Mutating a minibinder against a bacterial UPF0033 domain-containing protein

The target is a bacterial UPF0033 domain-containing protein.

Target sequence: MTGVSRDQLRAEKTLDVRGLFNPIDCRSLGVIKLALQDMRPGQVLEVLANRFQQREIQAWVRKFSHRLLREVDEQGLVRIYIEKGR

Starting binder: MSEREIRRFAERFRPPFMRKARRFFYGEGNREALEELNRYGDRIYRALERFLRRRGVSRREAPSVIFRFRRILMRWLFEN

The two are predicted to dock like this:
């Protein structure tokens, strides 16, 4: 199993939500939702997050029927690739 | 501070938080709706900080309590 096809993922947008941390964190999820609303199904959003945000983004992606394509943890910088669903 | 105490404190915010969260996430998700949700979240956070101070929660314990409080809200929002 190689990640070569995954390494060729091209994000339509990149969104850095690390600076939006709030203990009651609807800011990061909110901007992710808004970004995806402006995208077409099949397009990919790259989200730069910290590890504390990762599980919540995963849950949101699942809840709202988008597809989580890849997650890469680079020493606490988590790159999350989300494919716009419907 | 116990999970039950944290949940009891959180429950007072649940109806307005969920109304605003549902409007943004499940309804028309525009910037105004997001700003309203975020403003209410800021009010919740300030209330939580006051609550922790009144209960004498130490600076060492506070981050853990805040994290557990957050998980309760996220469970309401994203789990059945």
């Amino acid at each position: 199993m190689t990640g070569v096809s995954r390494d060729q993922l091209r994000a339509e947008k990149t969104l850095d939500v690390r600076g939006l941390f709030n203990p009651i964190d609807c800011r990061s999820l909110g901007v992710i939702k808004l970004a995806l609303q402006d995208m077409r199904p099949g397009q990919v959003l790259e989200v730069l997050a910290n590890r504390f945000q990762q599980r919540e983004i995963q849950a949101w992606v699942r809840k709202f029927s988008h597809r989580l394509l890849r997650e890469v943890d680079e020493q606490g910088l988590v790159r999350i690739y989300i494919e716009k669903g419907r | 501070m116990s999970e039950r105490e944290i949940r009891r404190f959180a429950e007072r915010f649940r109806p307005p938080f969920m109304r605003k969260a549902r409007r943004f996430f499940y309804g028309e998700g525009n910037r105004e709706a997001l700003e309203e949700l975020n403003r209410y979240g800021d009010r919740i956070y300030r209330a939580l900080e006051r609550f922790l101070r009144r209960r004498g929660v130490s600076r060492r314990e506070a981050p853990s309590v805040i994290f557990r409080f957050r998980r309760i809200l996220m469970r309401w929002l994203f789990e059945n």

All structures and binding changes here come from a model's predictions for each variant, not from measurements.

With the binder mutations Phe25 to Trp and Gly41 to Leu, predicted binding drops below that of the starting design. The larger ring at 25, in the first helix, reaches target Gly30 but loses Phe64, while Leu41, in the second helix, rests on target Asp25 and Cys26. Hydrogen bonds to target Asn22 also disappear. Neither mutation is kept.

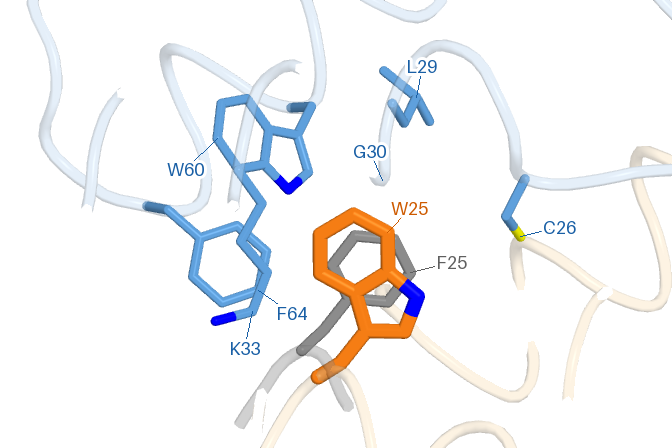
Phe25 to Trp near target Leu29, Lys33, Trp60 and Phe64, with the old side chain gray, the new one orange and target residues blue. Dashes in these pictures mark polar contacts in a single prediction; the discussion ignores those that don't recur across predictions.

The complex bearing Phe24 to Gln and Gly29 to Tyr is likely far looser than the starting one. Phe24 lay against target Gly30, Lys33 and Leu34, and the backbone of loop residue Gly29 bonded to target Gln37. The model cannot place this binder reliably, perhaps because nonpolar cover is lost or the loop is strained.

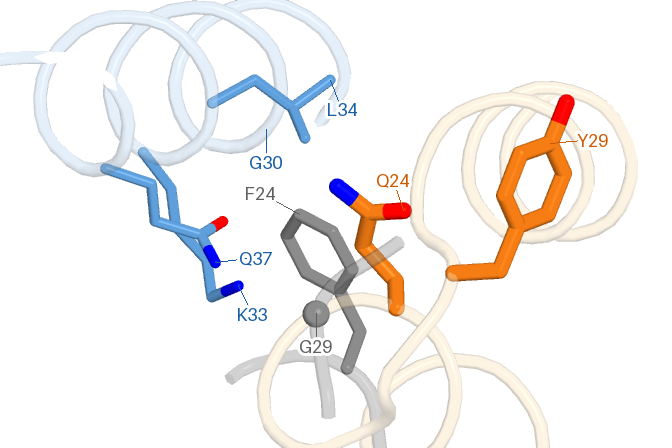
Phe24 to Gln and Gly29 to Tyr, with target Gly30, Lys33, Leu34 and Gln37.

For Gly29 to Lys with Phe78 to Leu, the computed outcome is strongly negative. Phe78, in the third helix, covered target Leu29 and Trp60, a nonpolar patch that leucine may fill less well. Glycine's flexibility is also gone, and the uncertain placement leaves the cause open.

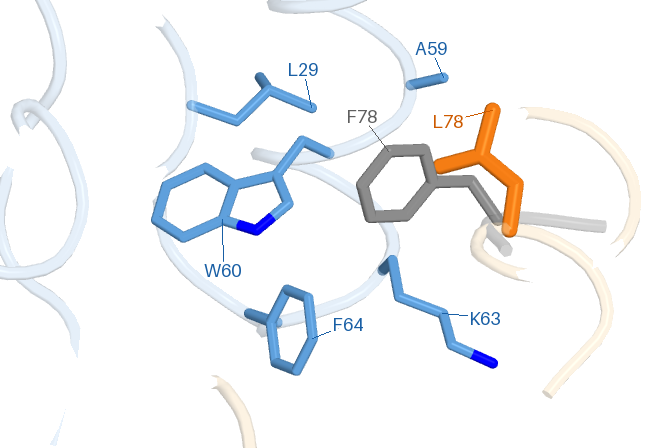
Phe78 to Leu near target Leu29, Trp60 and Phe64.

As for Glu28 to Arg and Arg75 to Ala, the binder is predicted to bind better. Glu28, in the loop, had no stable contact, whereas arginine lies against target Gln37 and forms a salt bridge with Asp38. Backbone hydrogen bonds also appear from binder Phe25 and Gly27 to target Lys33. Position 75 has no lasting contact either way, so the charge reversal at 28 is the likelier cause. This becomes the best design so far, and both mutations carry forward.

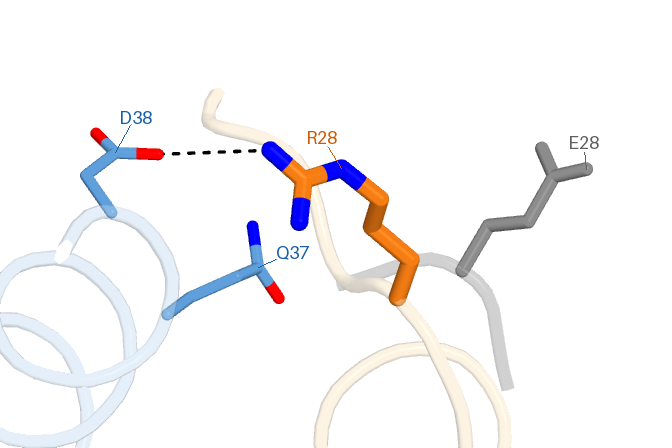
Glu28 to Arg beside target Gln37 and Asp38.

Arg28 to Gln with Arg70 to Ile is probably much weaker than the best design so far. Neutral Gln28 loses the salt bridge to target Asp38. In the third helix, Ile70 touches target Pro23 and Ile24 but cannot replace arginine's hydrogen bonds to that loop's backbone or its salt bridge to Glu56.

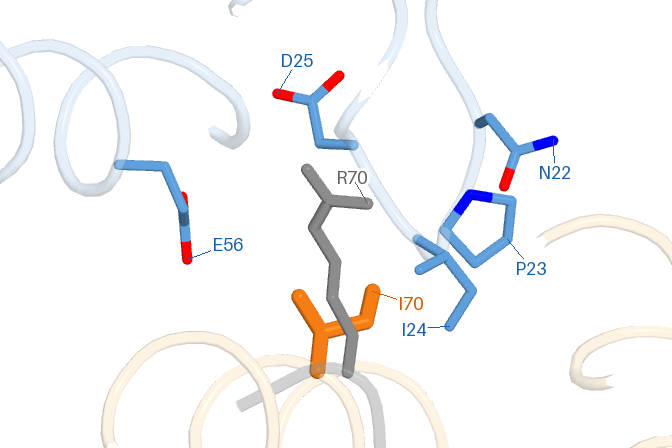
Arg70 to Ile with target Pro23, Ile24, Asp25 and Glu56.

What Phe25 to Ser and Leu73 to Trp do is sharply reduce predicted binding. Phe25 nestled among target Cys26, Leu29, Lys33, Trp60 and Phe64, a space that small, polar serine would leave largely empty. Leu73 only grazed target Ile24, and tryptophan could crowd it. No dependable arrangement emerges to test either idea.

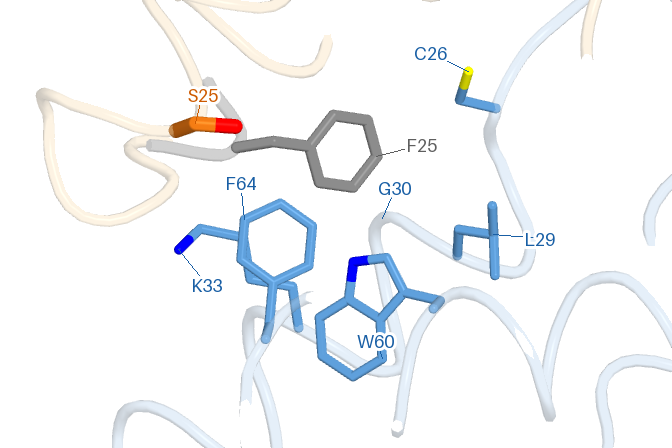
Phe25 to Ser, overlaid on the earlier design's pose, with target Leu29, Lys33, Trp60 and Phe64.

With Arg28 to Gly and Gly41 to Ile, modelled binding falls steeply. Ile41 reaches target Cys26, but binder Leu37 loses its hold on that residue. Gly28 gives up the salt bridge to target Asp38, and the nearby backbone bonds to Lys33 vanish, which may outweigh any added packing.

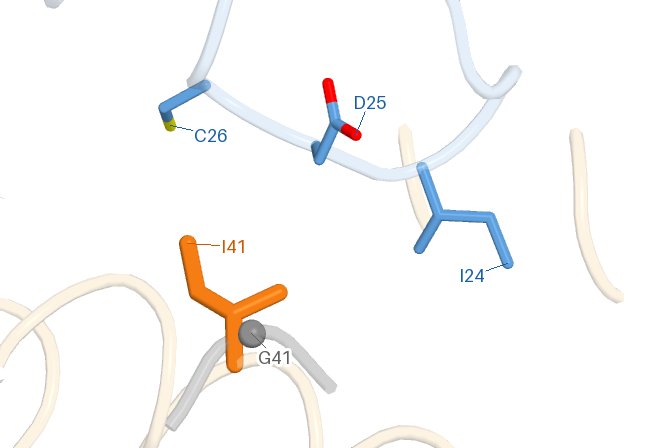
Gly41 to Ile beside target Ile24, Asp25 and Cys26.

The complex carrying Tyr26 to Met and Arg28 to His is likely looser than with the best design so far. In the binder's loop, Met26 keeps tyrosine's contact with target Phe64 but not with Lys63. Histidine, shorter than arginine and mostly neutral, just brushes target Gln37 and makes no salt bridge to Asp38.

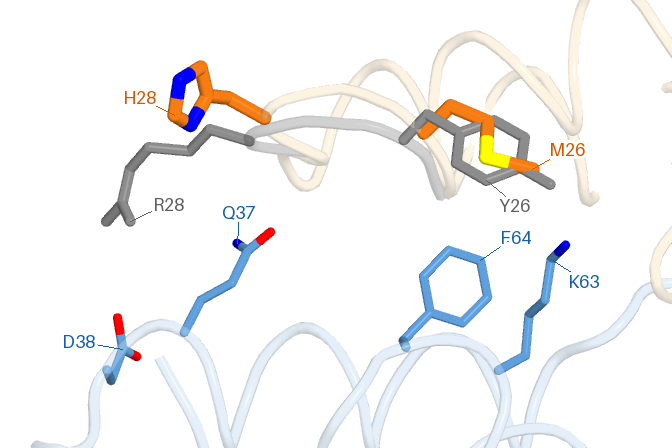
Tyr26 to Met and Arg28 to His, with target Gln37, Asp38, Lys63 and Phe64.

The computed effect of Gly29 to Asp with Asn80 to Glu is a large loss of binding. At the binder's end, Glu80 preserves the backbone bond to target Lys63. Asp29, however, loses the one to target Gln37, and binder Phe25 and Gly27 lose theirs to Lys33. The loop may need a shape that glycine adopts most easily.

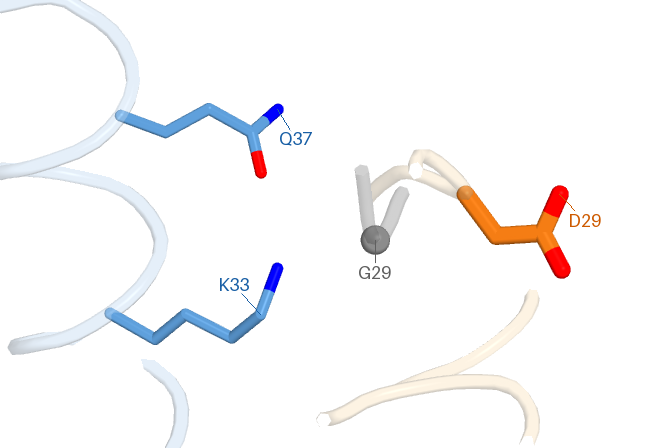
Gly29 to Asp near target Lys33 and Gln37.

As for Phe17 to Val and Leu73 to Met, the binder is expected to bind much worse. Met73 sits more fully on target Ile24, but valine, in the first helix, no longer reaches Cys26. Binder Phe25 also slips off target Phe64, suggesting that the nonpolar side chains have shifted as a group.

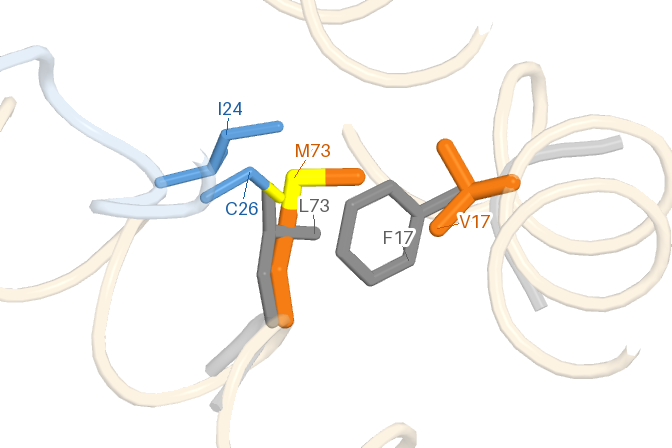
Leu73 to Met and Phe17 to Val, with target Ile24 and Cys26.

Arg31 to Glu with Phe67 to Leu is probably indistinguishable from the best design so far. Position 31 skims target Leu34 with either charge, and Leu67 gives up only a glancing contact with Phe52. Both positions seem peripheral, and the mutations are not kept.

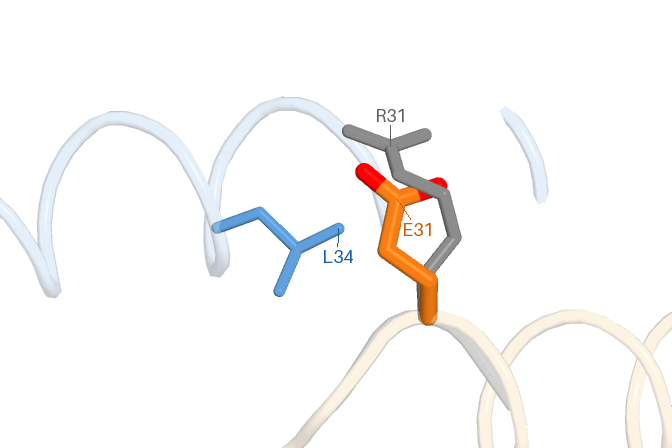
Arg31 to Glu beside target Leu34.

Phe25 to Ile and Asn38 to His greatly reduce predicted binding, leaving the binder's position uncertain. Isoleucine is nonpolar but lacks the broad ring that met target Trp60 and Phe64. Histidine may not reproduce the hydrogen bond that Asn38, in the second helix, made to the backbone of target Cys26.

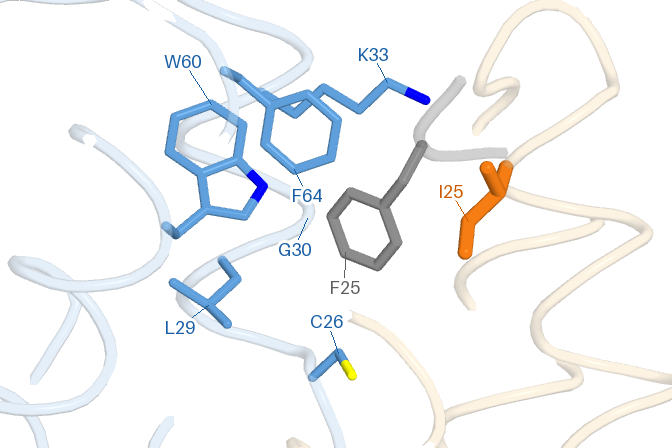
Phe25 to Ile among target Leu29, Lys33, Trp60 and Phe64.

With Phe25 to Met and Gly29 to His, predicted binding goes far down. The model finds no convincing complex, so any explanation is tentative: flexible methionine may be a poor substitute for the ring against target Trp60, and histidine may distort the loop beside Gln37.

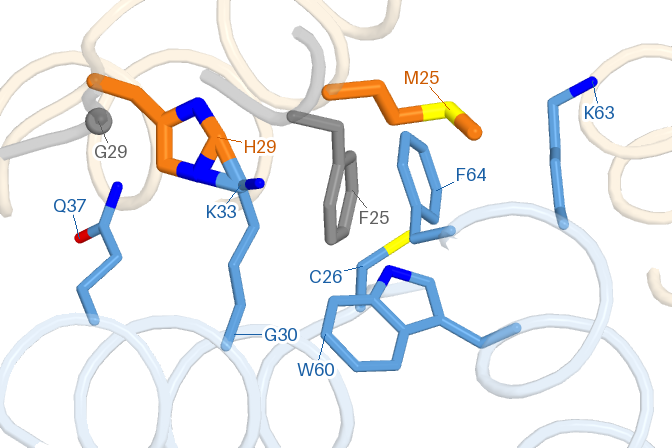
Phe25 to Met and Gly29 to His, with target Lys33, Gln37, Trp60 and Phe64.

The complex with Phe24 to Glu and Asn30 to Lys is likely much looser, and its geometry is unresolved. Loop residue Asn30 hardly met target Leu34, so suspicion falls more on Glu24, which would put a charge where a ring covered target Gly30 and Leu34.

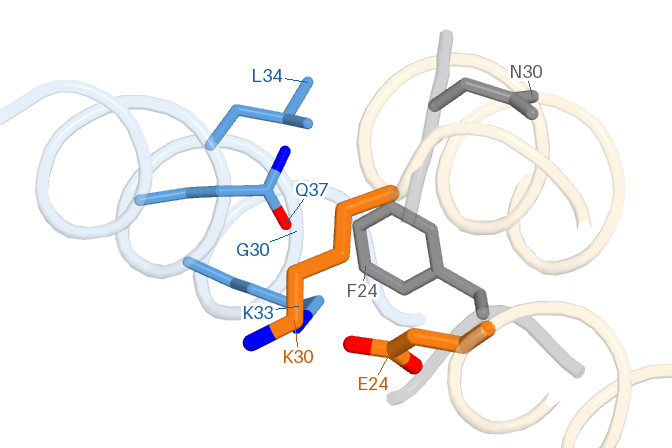
Phe24 to Glu and Asn30 to Lys, overlaid on the earlier design's pose, with target Gly30, Lys33 and Leu34.

For Gly27 to Arg with Asn38 to Arg, the computed outcome is heavily negative, with no trustworthy placement. The backbone of binder Gly27 bonded to target Lys33, and binder Asn38 lay against target Arg27. Both new arginines could therefore meet like charges, besides adding bulk.

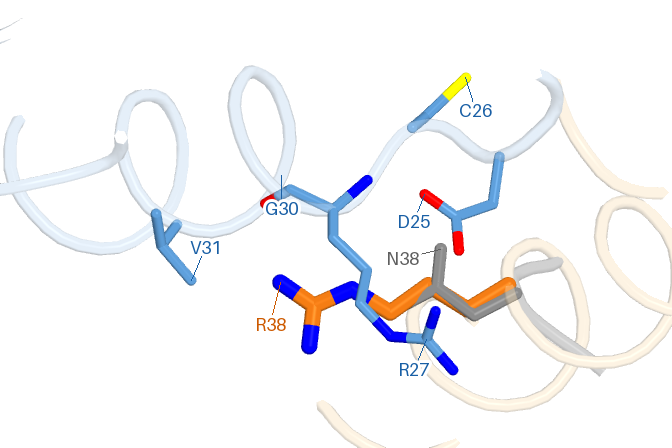
Asn38 to Arg, overlaid on the earlier design's pose, with target Asp25, Cys26 and Arg27.

As for Met18 to Leu and Gly41 to Ala, predicted binding improves. Position 18 makes no stable target contact before or after. Alanine's methyl group settles on target Ile24 and Asp25, which glycine scarcely reached, and binder Arg70 gains a hydrogen bond to the Ile24 backbone. Filling this gap plausibly helps, as may alanine's preference for helices. This is now the best design so far, and both mutations carry forward.

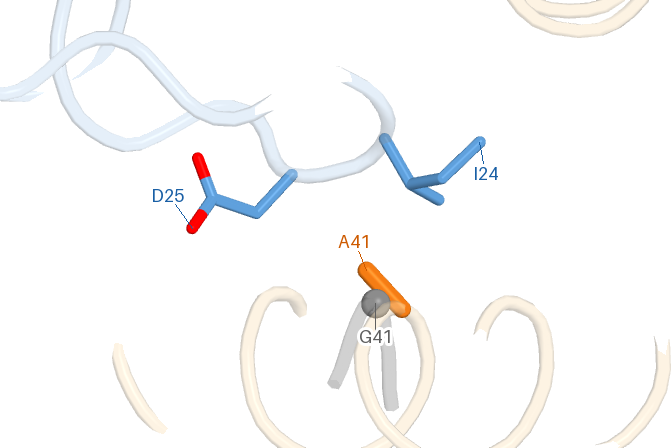
Gly41 to Ala against target Ile24 and Asp25.

Asn30 to Thr with Ala41 to Leu is probably tighter than the best design so far, and both are kept. Thr30 loses a faint contact with target Leu34, while Leu41 trades target Ile24 for Cys26 and stays on Asp25. Leucine may fill this space better. It also appeared in a weaker design alongside Trp25, so that loss may have come from the tryptophan or the different background.

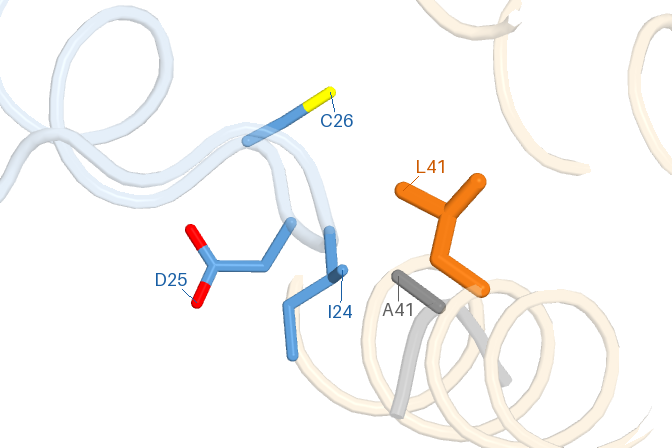
Ala41 to Leu with target Ile24, Asp25 and Cys26.

The best design overall combines Met18 to Leu, Glu28 to Arg, Asn30 to Thr, Gly41 to Leu and Arg75 to Ala. It is predicted to bind far better than the start, with a confidently modelled interface.

Final binder: MSEREIRRFAERFRPPFLRKARRFFYGRGTREALEELNRYLDRIYRALERFLRRRGVSRREAPSVIFRFRRILMAWLFEN

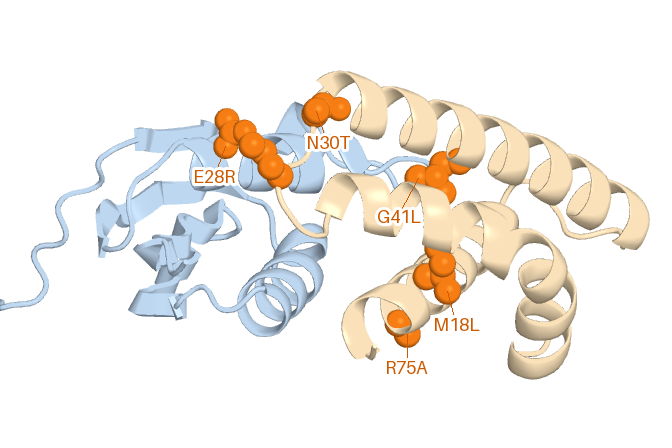
The final complex, with the target pale blue, the binder pale orange and the mutated side chains as orange spheres.

The predictions favor a binder with aromatic rings over the target's helices: Phe24 on target Gly30 and Leu34, Phe25 among Leu29, Trp60 and Phe64, Tyr26 beside Lys63 and Phe64, and Phe78 on Trp60. They favor arginine at binder positions 28 and 70, pairing with target Asp38 and Glu56, with Arg70 also bonding to the backbone around target Pro23. Glycines at binder positions 27 and 29 suit the loop that bonds to target Lys33 and Gln37, while binder Asn38 and Leu41 suit the surface around target Cys26.

The changes to avoid, by these predictions, are replacing those rings or binder Phe17, removing either arginine, adding side chains to the loop glycines, and putting bulky residues at binder position 38. Because the mutations came in pairs, each preference for a single position remains an inference.